# Nanobody mutations against a STAS domain-containing protein

Target, a STAS domain-containing protein from Ignavibacteriota: MPEIKKSYKESDSIKSVVLEINEDNLGLNQFTLLNDAVKEEISGGIKSVHLDLSGLNTINSSGLGILISCLKSAKNSNAELKLLNCNEKILSILKLTKLDKVFDL

Starting nanobody, numbered sequentially along the chain: QVQLQESGGGLVQPGGSLRLSCAASGLTPGILTTSWYRQAPGKERELVATTLSIVDVRQYADSVKGRFTISRDNAKNTVSLQMNSLKPEDTAVYYCNLVLITPDGIGEYWGQGTQVTVSS

The predicted pose of the binder on its target:
Amino acid sequence: MPEIKKSYKESDSIKSVVLEINEDNLGLNQFTLLNDAVKEEISGGIKSVHLDLSGLNTINSSGLGILISCLKSAKNSNAELKLLNCNEKILSILKLTKLDKVFDL
Amino acid sequence: QVQLQESGGGLVQPGGSLRLSCAASGLTPGILTTSWYRQAPGKERELVATTLSIVDVRQYADSVKGRFTISRDNAKNTVSLQMNSLKPEDTAVYYCNLVLITPDGIGEYWGQGTQVTVSS
């Protein structure tokens, strides 16, 4: 079963989590689970969520929608959301959609 | 068919203000990134500001931070750029850019541009 690995950190009194996606060919369920995981961590007091995208080969428009939903959840609760380890293909898609600026990449 | 119309450009003295508007029509439901770009004569088009339709995220070029404010009116399907403390180097054609993200794909649209002239 695909799953999201979680790693917790605290630095300068800020609690953060790294959510790692380790499936290179993920279906909609994996992206939905990611958004639910983000919401759960934020409701538990996490103020910085890092999404580790190193496992993804690419991303389509539905996946972009999920990342934006994660960002919305974080912003609604005054938490930070960052994307880590985007490969060149994912970065190109983010640049094409102007989302690189939205995610401060 | 998606159409973008910019308005609000004009001639203004240094230190003055202008408010640009970008009205969108023909949109299908989706998530929007909306950006303002500008292009001065002989220069490359450069990003000025970006915002997202469903999240209050606003990003600015360093050259305009603190002077320009991007805002969105979802009821009117418009995005505005309030430009304060204008300088001669802000003189350019300003373009609205819209990226529509849907489950069916991604579309990019550009307006025709509106001239801003800041003359000393």

All structures here, and every gain, loss or unchanged result, are computed rather than measured.

## The CDR2 edge and the CDR3 loop

Trial 1 makes V57N/N97S/V99A/D104E in the starting design, our first template, and the variant ranks lower. Binder V57 lies against target K75 and V102, whereas the polar asparagine keeps only V102. Binder A99 still meets target T97, and the other two mutated sites remain marginal. Elsewhere, binder L52 loses target V102 and binder I106 loses target S61. Reduced packing may outweigh the new contacts made by binder T33 and D56, but no single mutation can be blamed.

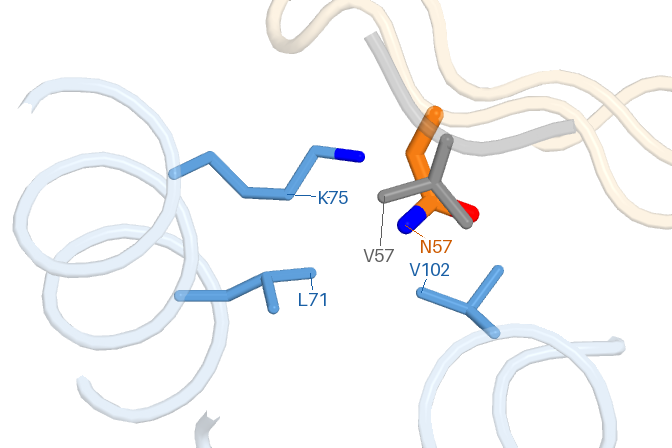
V57N beside target L71, K75 and V102, with the old side chain gray, the new one orange and target residues blue. Only one of the repeated predictions is pictured each time, with dashes for its possible hydrogen bonds; the text counts only contacts that most of the models share.

Trial 2, L32I/L100Q/D104Y/G105S, leaves the ranking about the same, so the template stays. Binder positions 32 and 100 have no lasting contact with the target, while 104 and 105 only graze target S61 before and after. Binder T50 gains contact with target K101, and binder P103 gains a backbone hydrogen bond to target S62, without a net benefit.

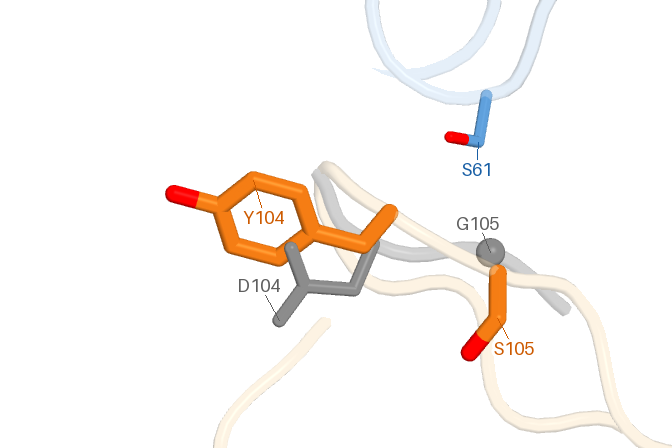
D104Y/G105S next to target S61.

## The central hydrophobic patch and its rim

With T33V in trial 3, the modelled interaction gets stronger. In CDR1, threonine hydrogen-bonds to the backbone of target T97 and rests on target L99. Valine has nearly the same shape, with a methyl in place of the hydroxyl: it gives up that bond, keeps L99 and adds target K98. Binder G105 also gains a backbone hydrogen bond to target S61. A small nonpolar group appears to suit this spot better than the hydroxyl does, and T33V joins the template.

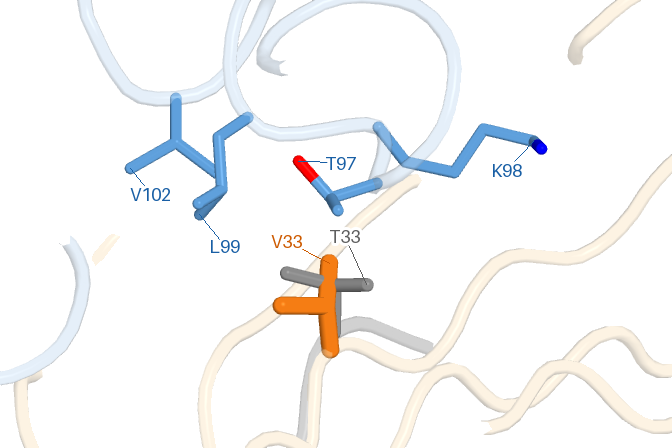
T33V among target T97, K98, L99 and V102.

Trial 4 introduces V33I/T50D/L52F/V57F and ranks far lower. In the template, binder V33 meets target K98 and L99, binder L52 spans target I68 and V102, and binder V57 also touches V102. All three grow larger, while position 50 takes on a negative charge at the fringe of the patch. The variant cannot be placed reliably on the target, so crowding is a plausible cause that the contacts cannot confirm.

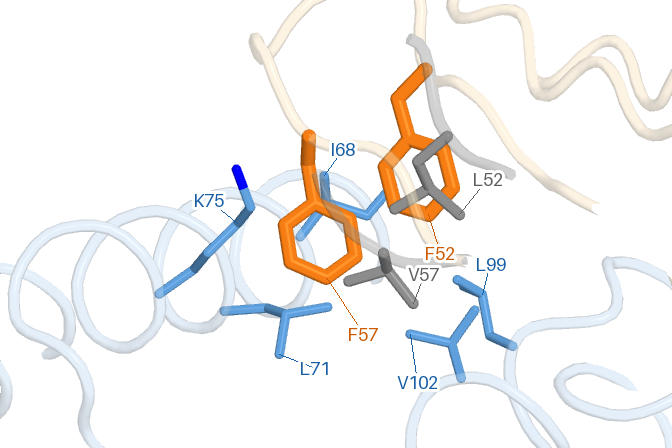
L52F/V57F with target I68, L71, K75, L99 and V102.

In trial 5, S35T/N97T/I101Q/G105R makes the modelled interaction much weaker, and no dependable binding arrangement emerges. Binder I101 had supplied a nonpolar surface against target S61 and L99, which glutamine would make polar. Arginine replaces the flexible glycine whose backbone bonds to target S61. Either could disturb CDR3, although the mutations at binder 35 and 97, both near target K98, may also contribute.

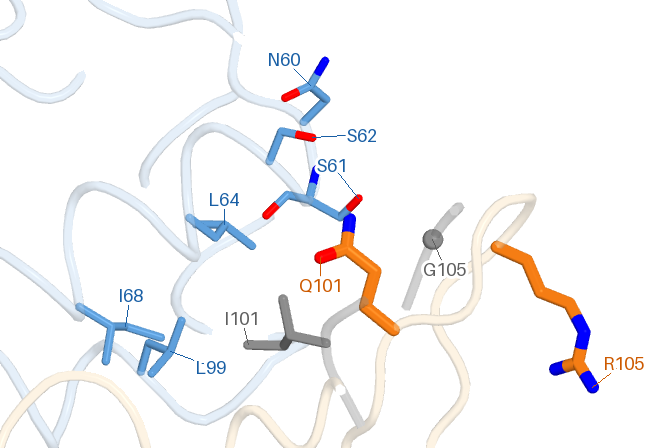
I101Q/G105R laid onto the template's pose, with target N60, S61, S62, L64, I68 and L99.

S35A, alone in trial 6, ranks lower. Binder S35 just brushes target K98, and alanine has no persistent target contact. The mutation removes only a hydroxyl, so that small polar group may be useful near the lysine or may support neighbouring binder side chains.

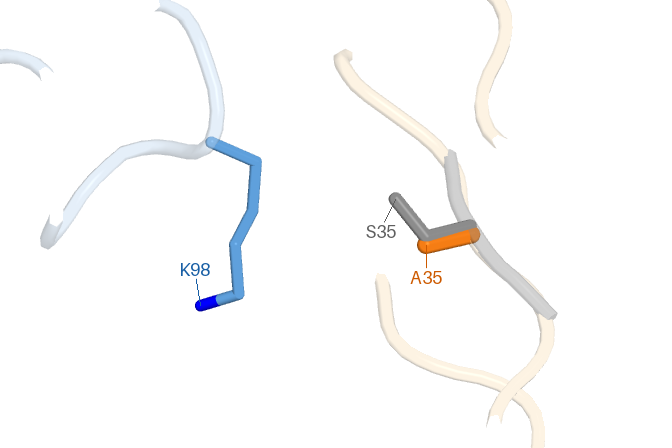
S35A near target K98.

Trial 7 tests L52Q, and the modelled interaction weakens sharply. This CDR2 leucine bridges target I68 and V102, both hydrophobic, and with glutamine the nanobody's position becomes uncertain. The likely cost is burying an amide between side chains that cannot hydrogen-bond to it. As a single mutation, this is good evidence that position 52 needs a nonpolar residue.

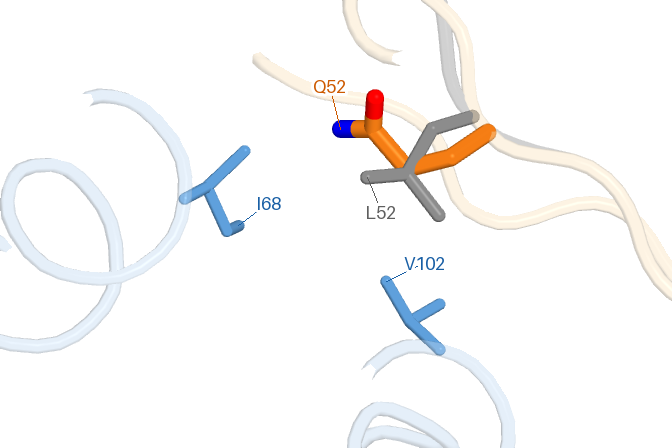
L52Q with target I68 and V102.

The pair I54G/G105A in trial 8 ranks below the template. Binder I54 leans on target I68, while glycine has no side chain to do so and makes only glancing contact with target K72. In CDR3, A105 loses the backbone hydrogen bond that glycine made to target S61. Both losses could matter, and this trial does not separate them.

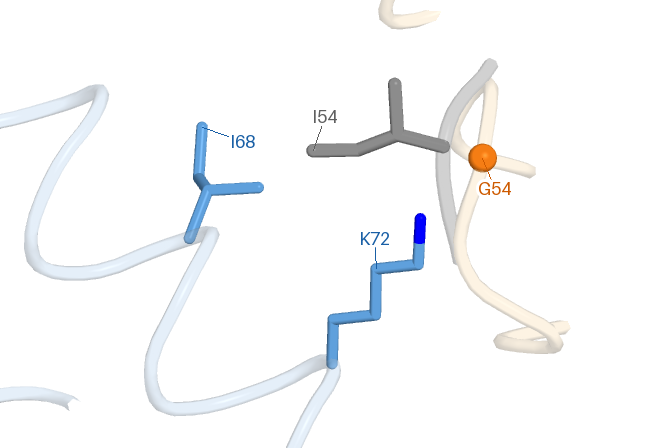
I54G beside target I68 and K72.

Trial 9 combines V33E/E108R and gives a much weaker modelled interaction, with no trustworthy structure for the complex. Glutamate at binder 33 would bring a charge against target L99, where valine made a nonpolar contact. Arginine at binder 108 would replace a salt bridge to target K98 with two neighbouring positive charges. Either mismatch could account for the drop.

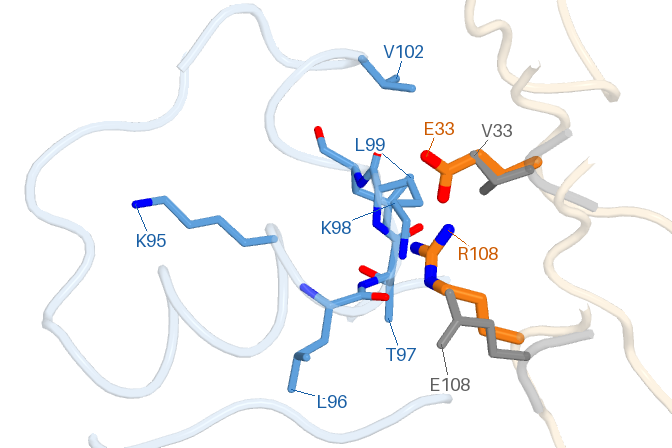
V33E/E108R laid onto the template's pose, with target K95, L96, T97, K98, L99 and V102.

V33T/R58T, in trial 10, ranks lower. Threonine at binder 33 recovers its hydrogen bond to the backbone of target T97 but no longer rests on target K98, and the bond from binder G105 to target S61 disappears. Binder 58 stays clear of the target in both forms. The result mirrors trial 3 and supports a preference for valine, though an indirect effect of R58T is possible.

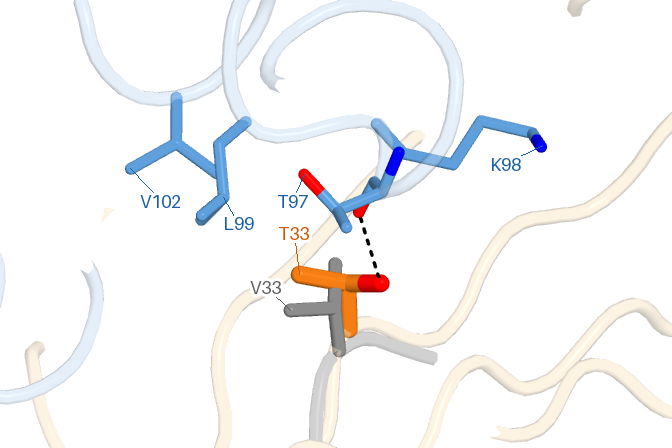
V33T among target T97, K98, L99 and V102.

Trial 11 makes V33Q, which ranks far lower. Valine's contacts with target K98 and L99 give way to a complex too uncertain to interpret. Glutamine is both longer and more polar than valine, so it may overfill the site as well as bring an amide into nonpolar surroundings.

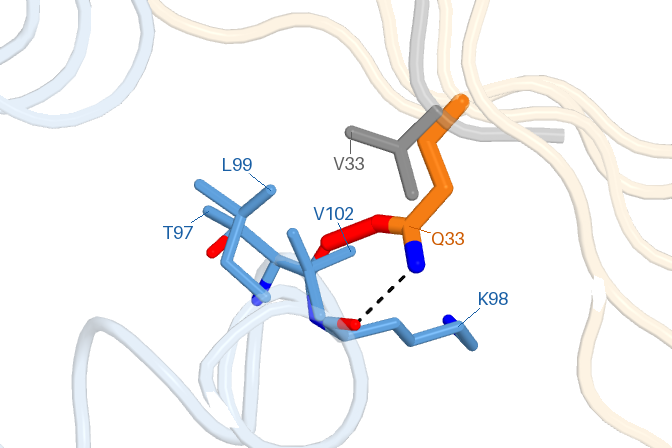
V33Q with target T97, K98, L99 and V102.

## CDR2 and CDR3 along the target helices

With L52I/G105S in trial 12, the design ranks higher. Binder I52 keeps leucine's contacts with target I68 and V102, and binder S105 keeps the backbone hydrogen bond to target S61. Binder T50 now settles against target K101. That contact and G105S both appeared in the neutral trial 2, so a subtly better fit of isoleucine is a possible explanation, but neither mutation is tested alone. Both enter the template alongside T33V.

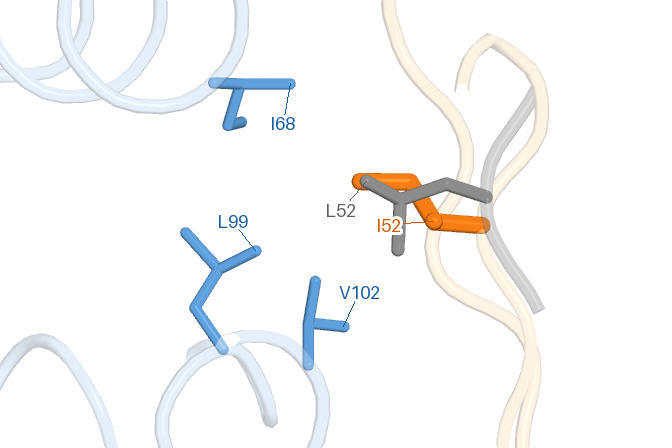
L52I beside target I68, L99 and V102.

Trial 13, V33L/T50H/T102K/P103A, weakens the modelled interaction greatly and leaves the binding geometry unresolved. Leucine and histidine add bulk where binder V33 meets target K98 and L99 and binder T50 meets target K101. Binder T102 and P103 both make backbone hydrogen bonds to target S61. Other residues could make those bonds in principle, but removing the rigid proline may loosen the loop that presents them.

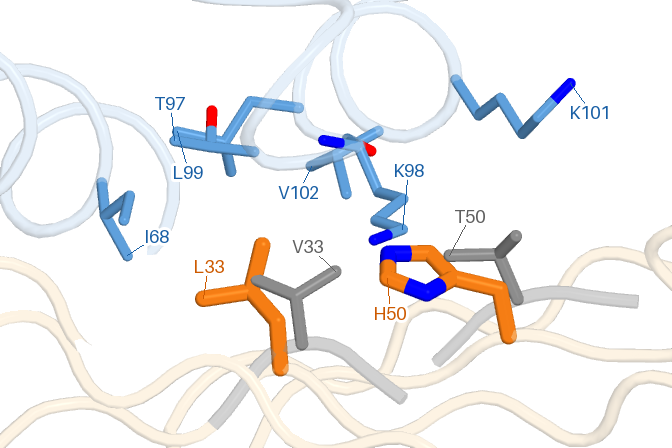
V33L/T50H with target I68, T97, K98, L99, K101 and V102.

In trial 14, T50I/I54S ranks far below the template. Binder I50 keeps target K101 and extends to target K98, while binder V33 loses its own contact with K98. Serine at binder 54 only skims target I68 and K72, where isoleucine sat against I68. A new backbone hydrogen bond from binder P103 to target S62 does not compensate. Together with trial 8, this suggests that position 54 needs hydrophobic bulk, although I50 may also be too large.

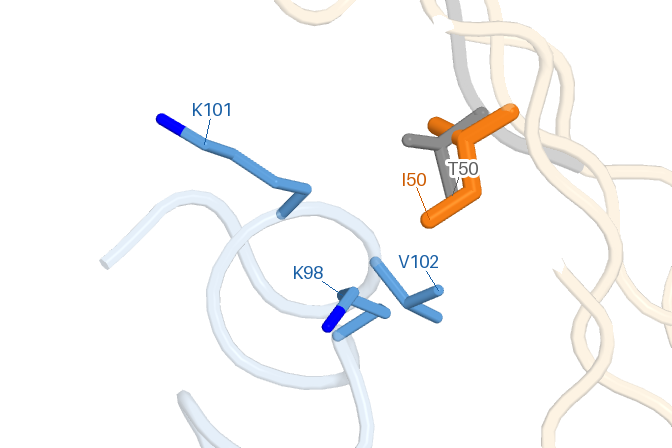
T50I near target K98, K101 and V102.

Trial 15 applies I54V/V99S/I101W/T102S, and the modelled interaction becomes much weaker. The mutations shorten the binder side chain on target I68, put a polar serine against target T97 and place a large indole where isoleucine met target L99. T102S alters a binder residue with a backbone bond to target S61. The prediction settles on no credible arrangement, so the individual effects are unknown.

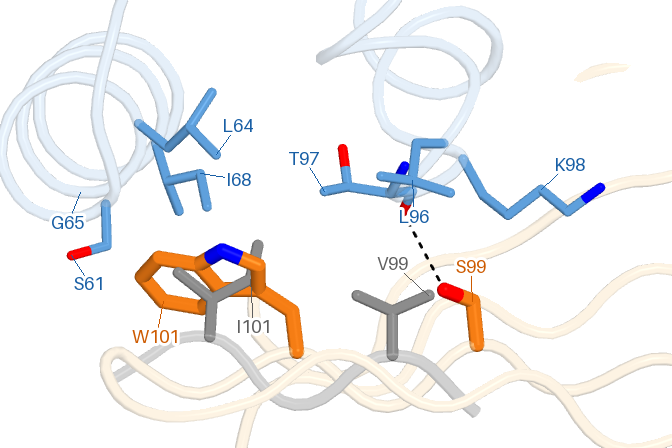
I101W/V99S with target S61, L64, G65, I68, L96, T97 and K98.

Trial 16 applies T50V/V55I/V57I/E108M, and the modelled interaction becomes stronger. Binder V50 retains target K101, and binder I55 retains target L71, K72 and K75. Binder I57 reaches target L71 and K75 in addition to V102. Methionine at binder 108 trades the salt bridge to target K98 for nonpolar contact with target L96.

Nearby, target K98 gains a hydrogen bond with framework residue Y37 of the binder and loses its packing with binder V33, while binder Q59 comes to rest on target K101. Broader hydrophobic coverage, with a new polar partner for K98, may explain the gain. The credit belongs to the set, and all four mutations pass into the template.

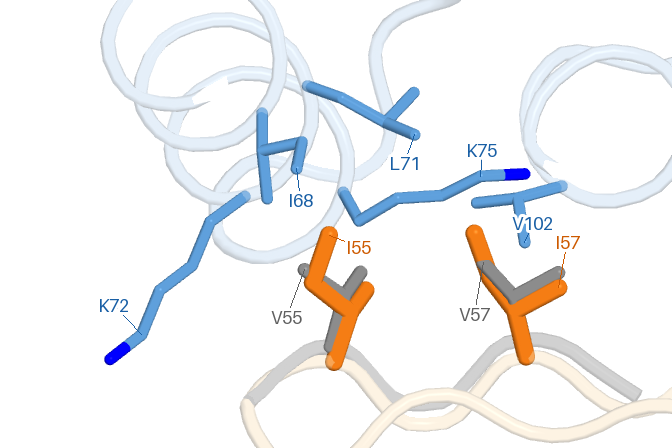
V55I/V57I along target I68, L71, K72, K75 and V102.

## CDR1 and CDR3 around target T97 to L99

S35K/I57R/I101L/I106P, in trial 17, ranks far lower and yields no well-defined complex. Lysine at binder 35 would sit near target K98, and arginine at binder 57 near target K75, pairing like charges. The arginine also replaces an isoleucine that covered target L71 and V102. In CDR3, leucine changes the shape presented to target L99, and proline constrains the backbone where I106 lay against target S61 and T97. Any of these could contribute.

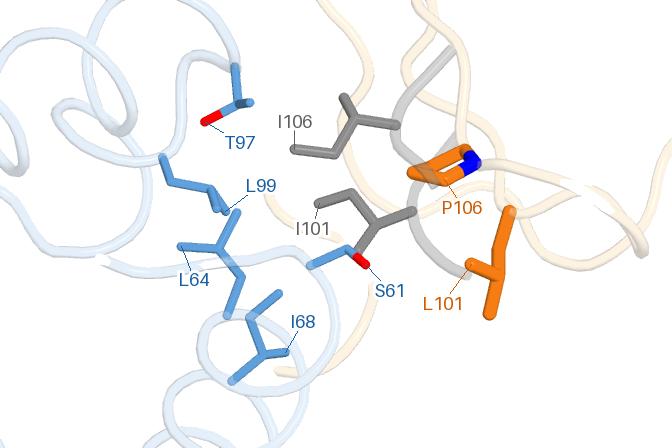
I101L/I106P laid onto the template's pose, with target S61, L64, I68, T97 and L99.

Trial 18 tests V33F, and the modelled interaction gets far weaker. In this template, binder V33 makes only light contact with target T97, K98, L99 and V102, yet with phenylalanine the nanobody finds no convincing placement. Light contact does not necessarily mean spare room, and the site is probably too confined for an aromatic ring.

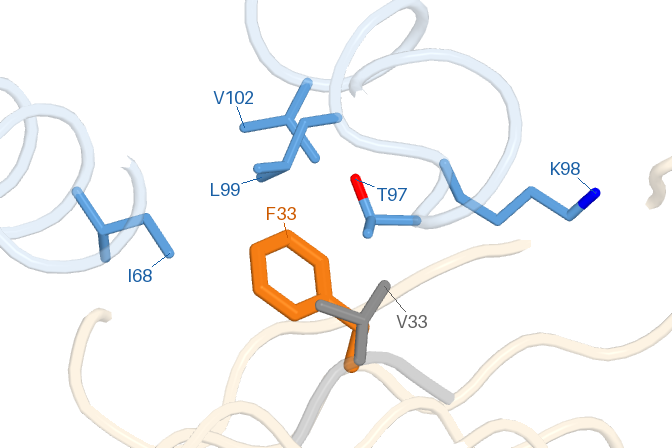
V33F among target I68, T97, K98, L99 and V102.

## The whole interface

The best design is the template from trial 16. It carries T33V/T50V/L52I/V55I/V57I/G105S/E108M and ranks far higher than the starting nanobody, with a confidently predicted interface.

Final sequence: QVQLQESGGGLVQPGGSLRLSCAASGLTPGILVTSWYRQAPGKERELVAVTISIIDIRQYADSVKGRFTISRDNAKNTVSLQMNSLKPEDTAVYYCNLVLITPDSIGMYWGQGTQVTVSS

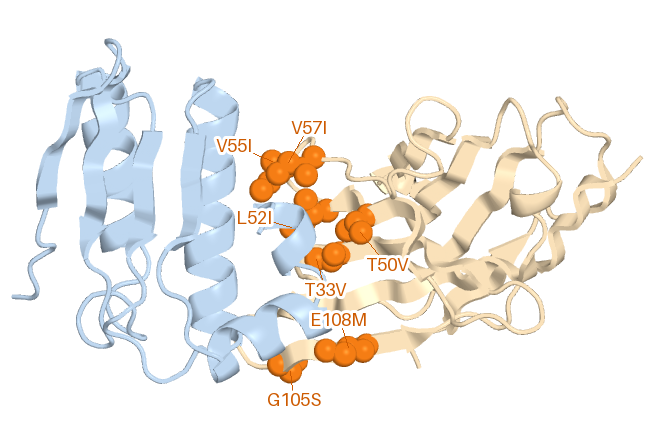
The final complex, with the target pale blue, the binder pale orange and side chains that differ from the start as orange spheres.

The predictions favor aliphatic side chains of closely matched size over target I68, L71, L99 and V102. Binder position 33 is the clearest case: valine does better than threonine, while glutamine and phenylalanine each do far worse. In CDR2, isoleucines at 52, 54, 55 and 57 together cover target I68, L71, K72, K75 and V102, with binder I31 also on I68. The need for a nonpolar residue is shown directly at 52 and inferred from combined mutations at 54 and 57.

Around this core, the favored design places binder L47, V50 and Q59 against target K101, with binder Y37 and the small, polar S35 by target K98. A salt bridge to K98 appears dispensable when binder M108 reaches target L96. CDR3 keeps hydrophobic V99, I101 and I106 over target T97 and L99, and a loop shape that lets binder T102, P103 and a small residue at 105 form backbone hydrogen bonds to target S61.

The predictions argue against polar or bulky residues at binder 33, glutamine at 52 and loss of the hydroxyl at 35. With less certainty, because those mutations came in groups, they also disfavor shortening 54, adding aromatic rings at 52, 57 or 101, changing the prolines of CDR3, and placing positive charges near target K75 or K98.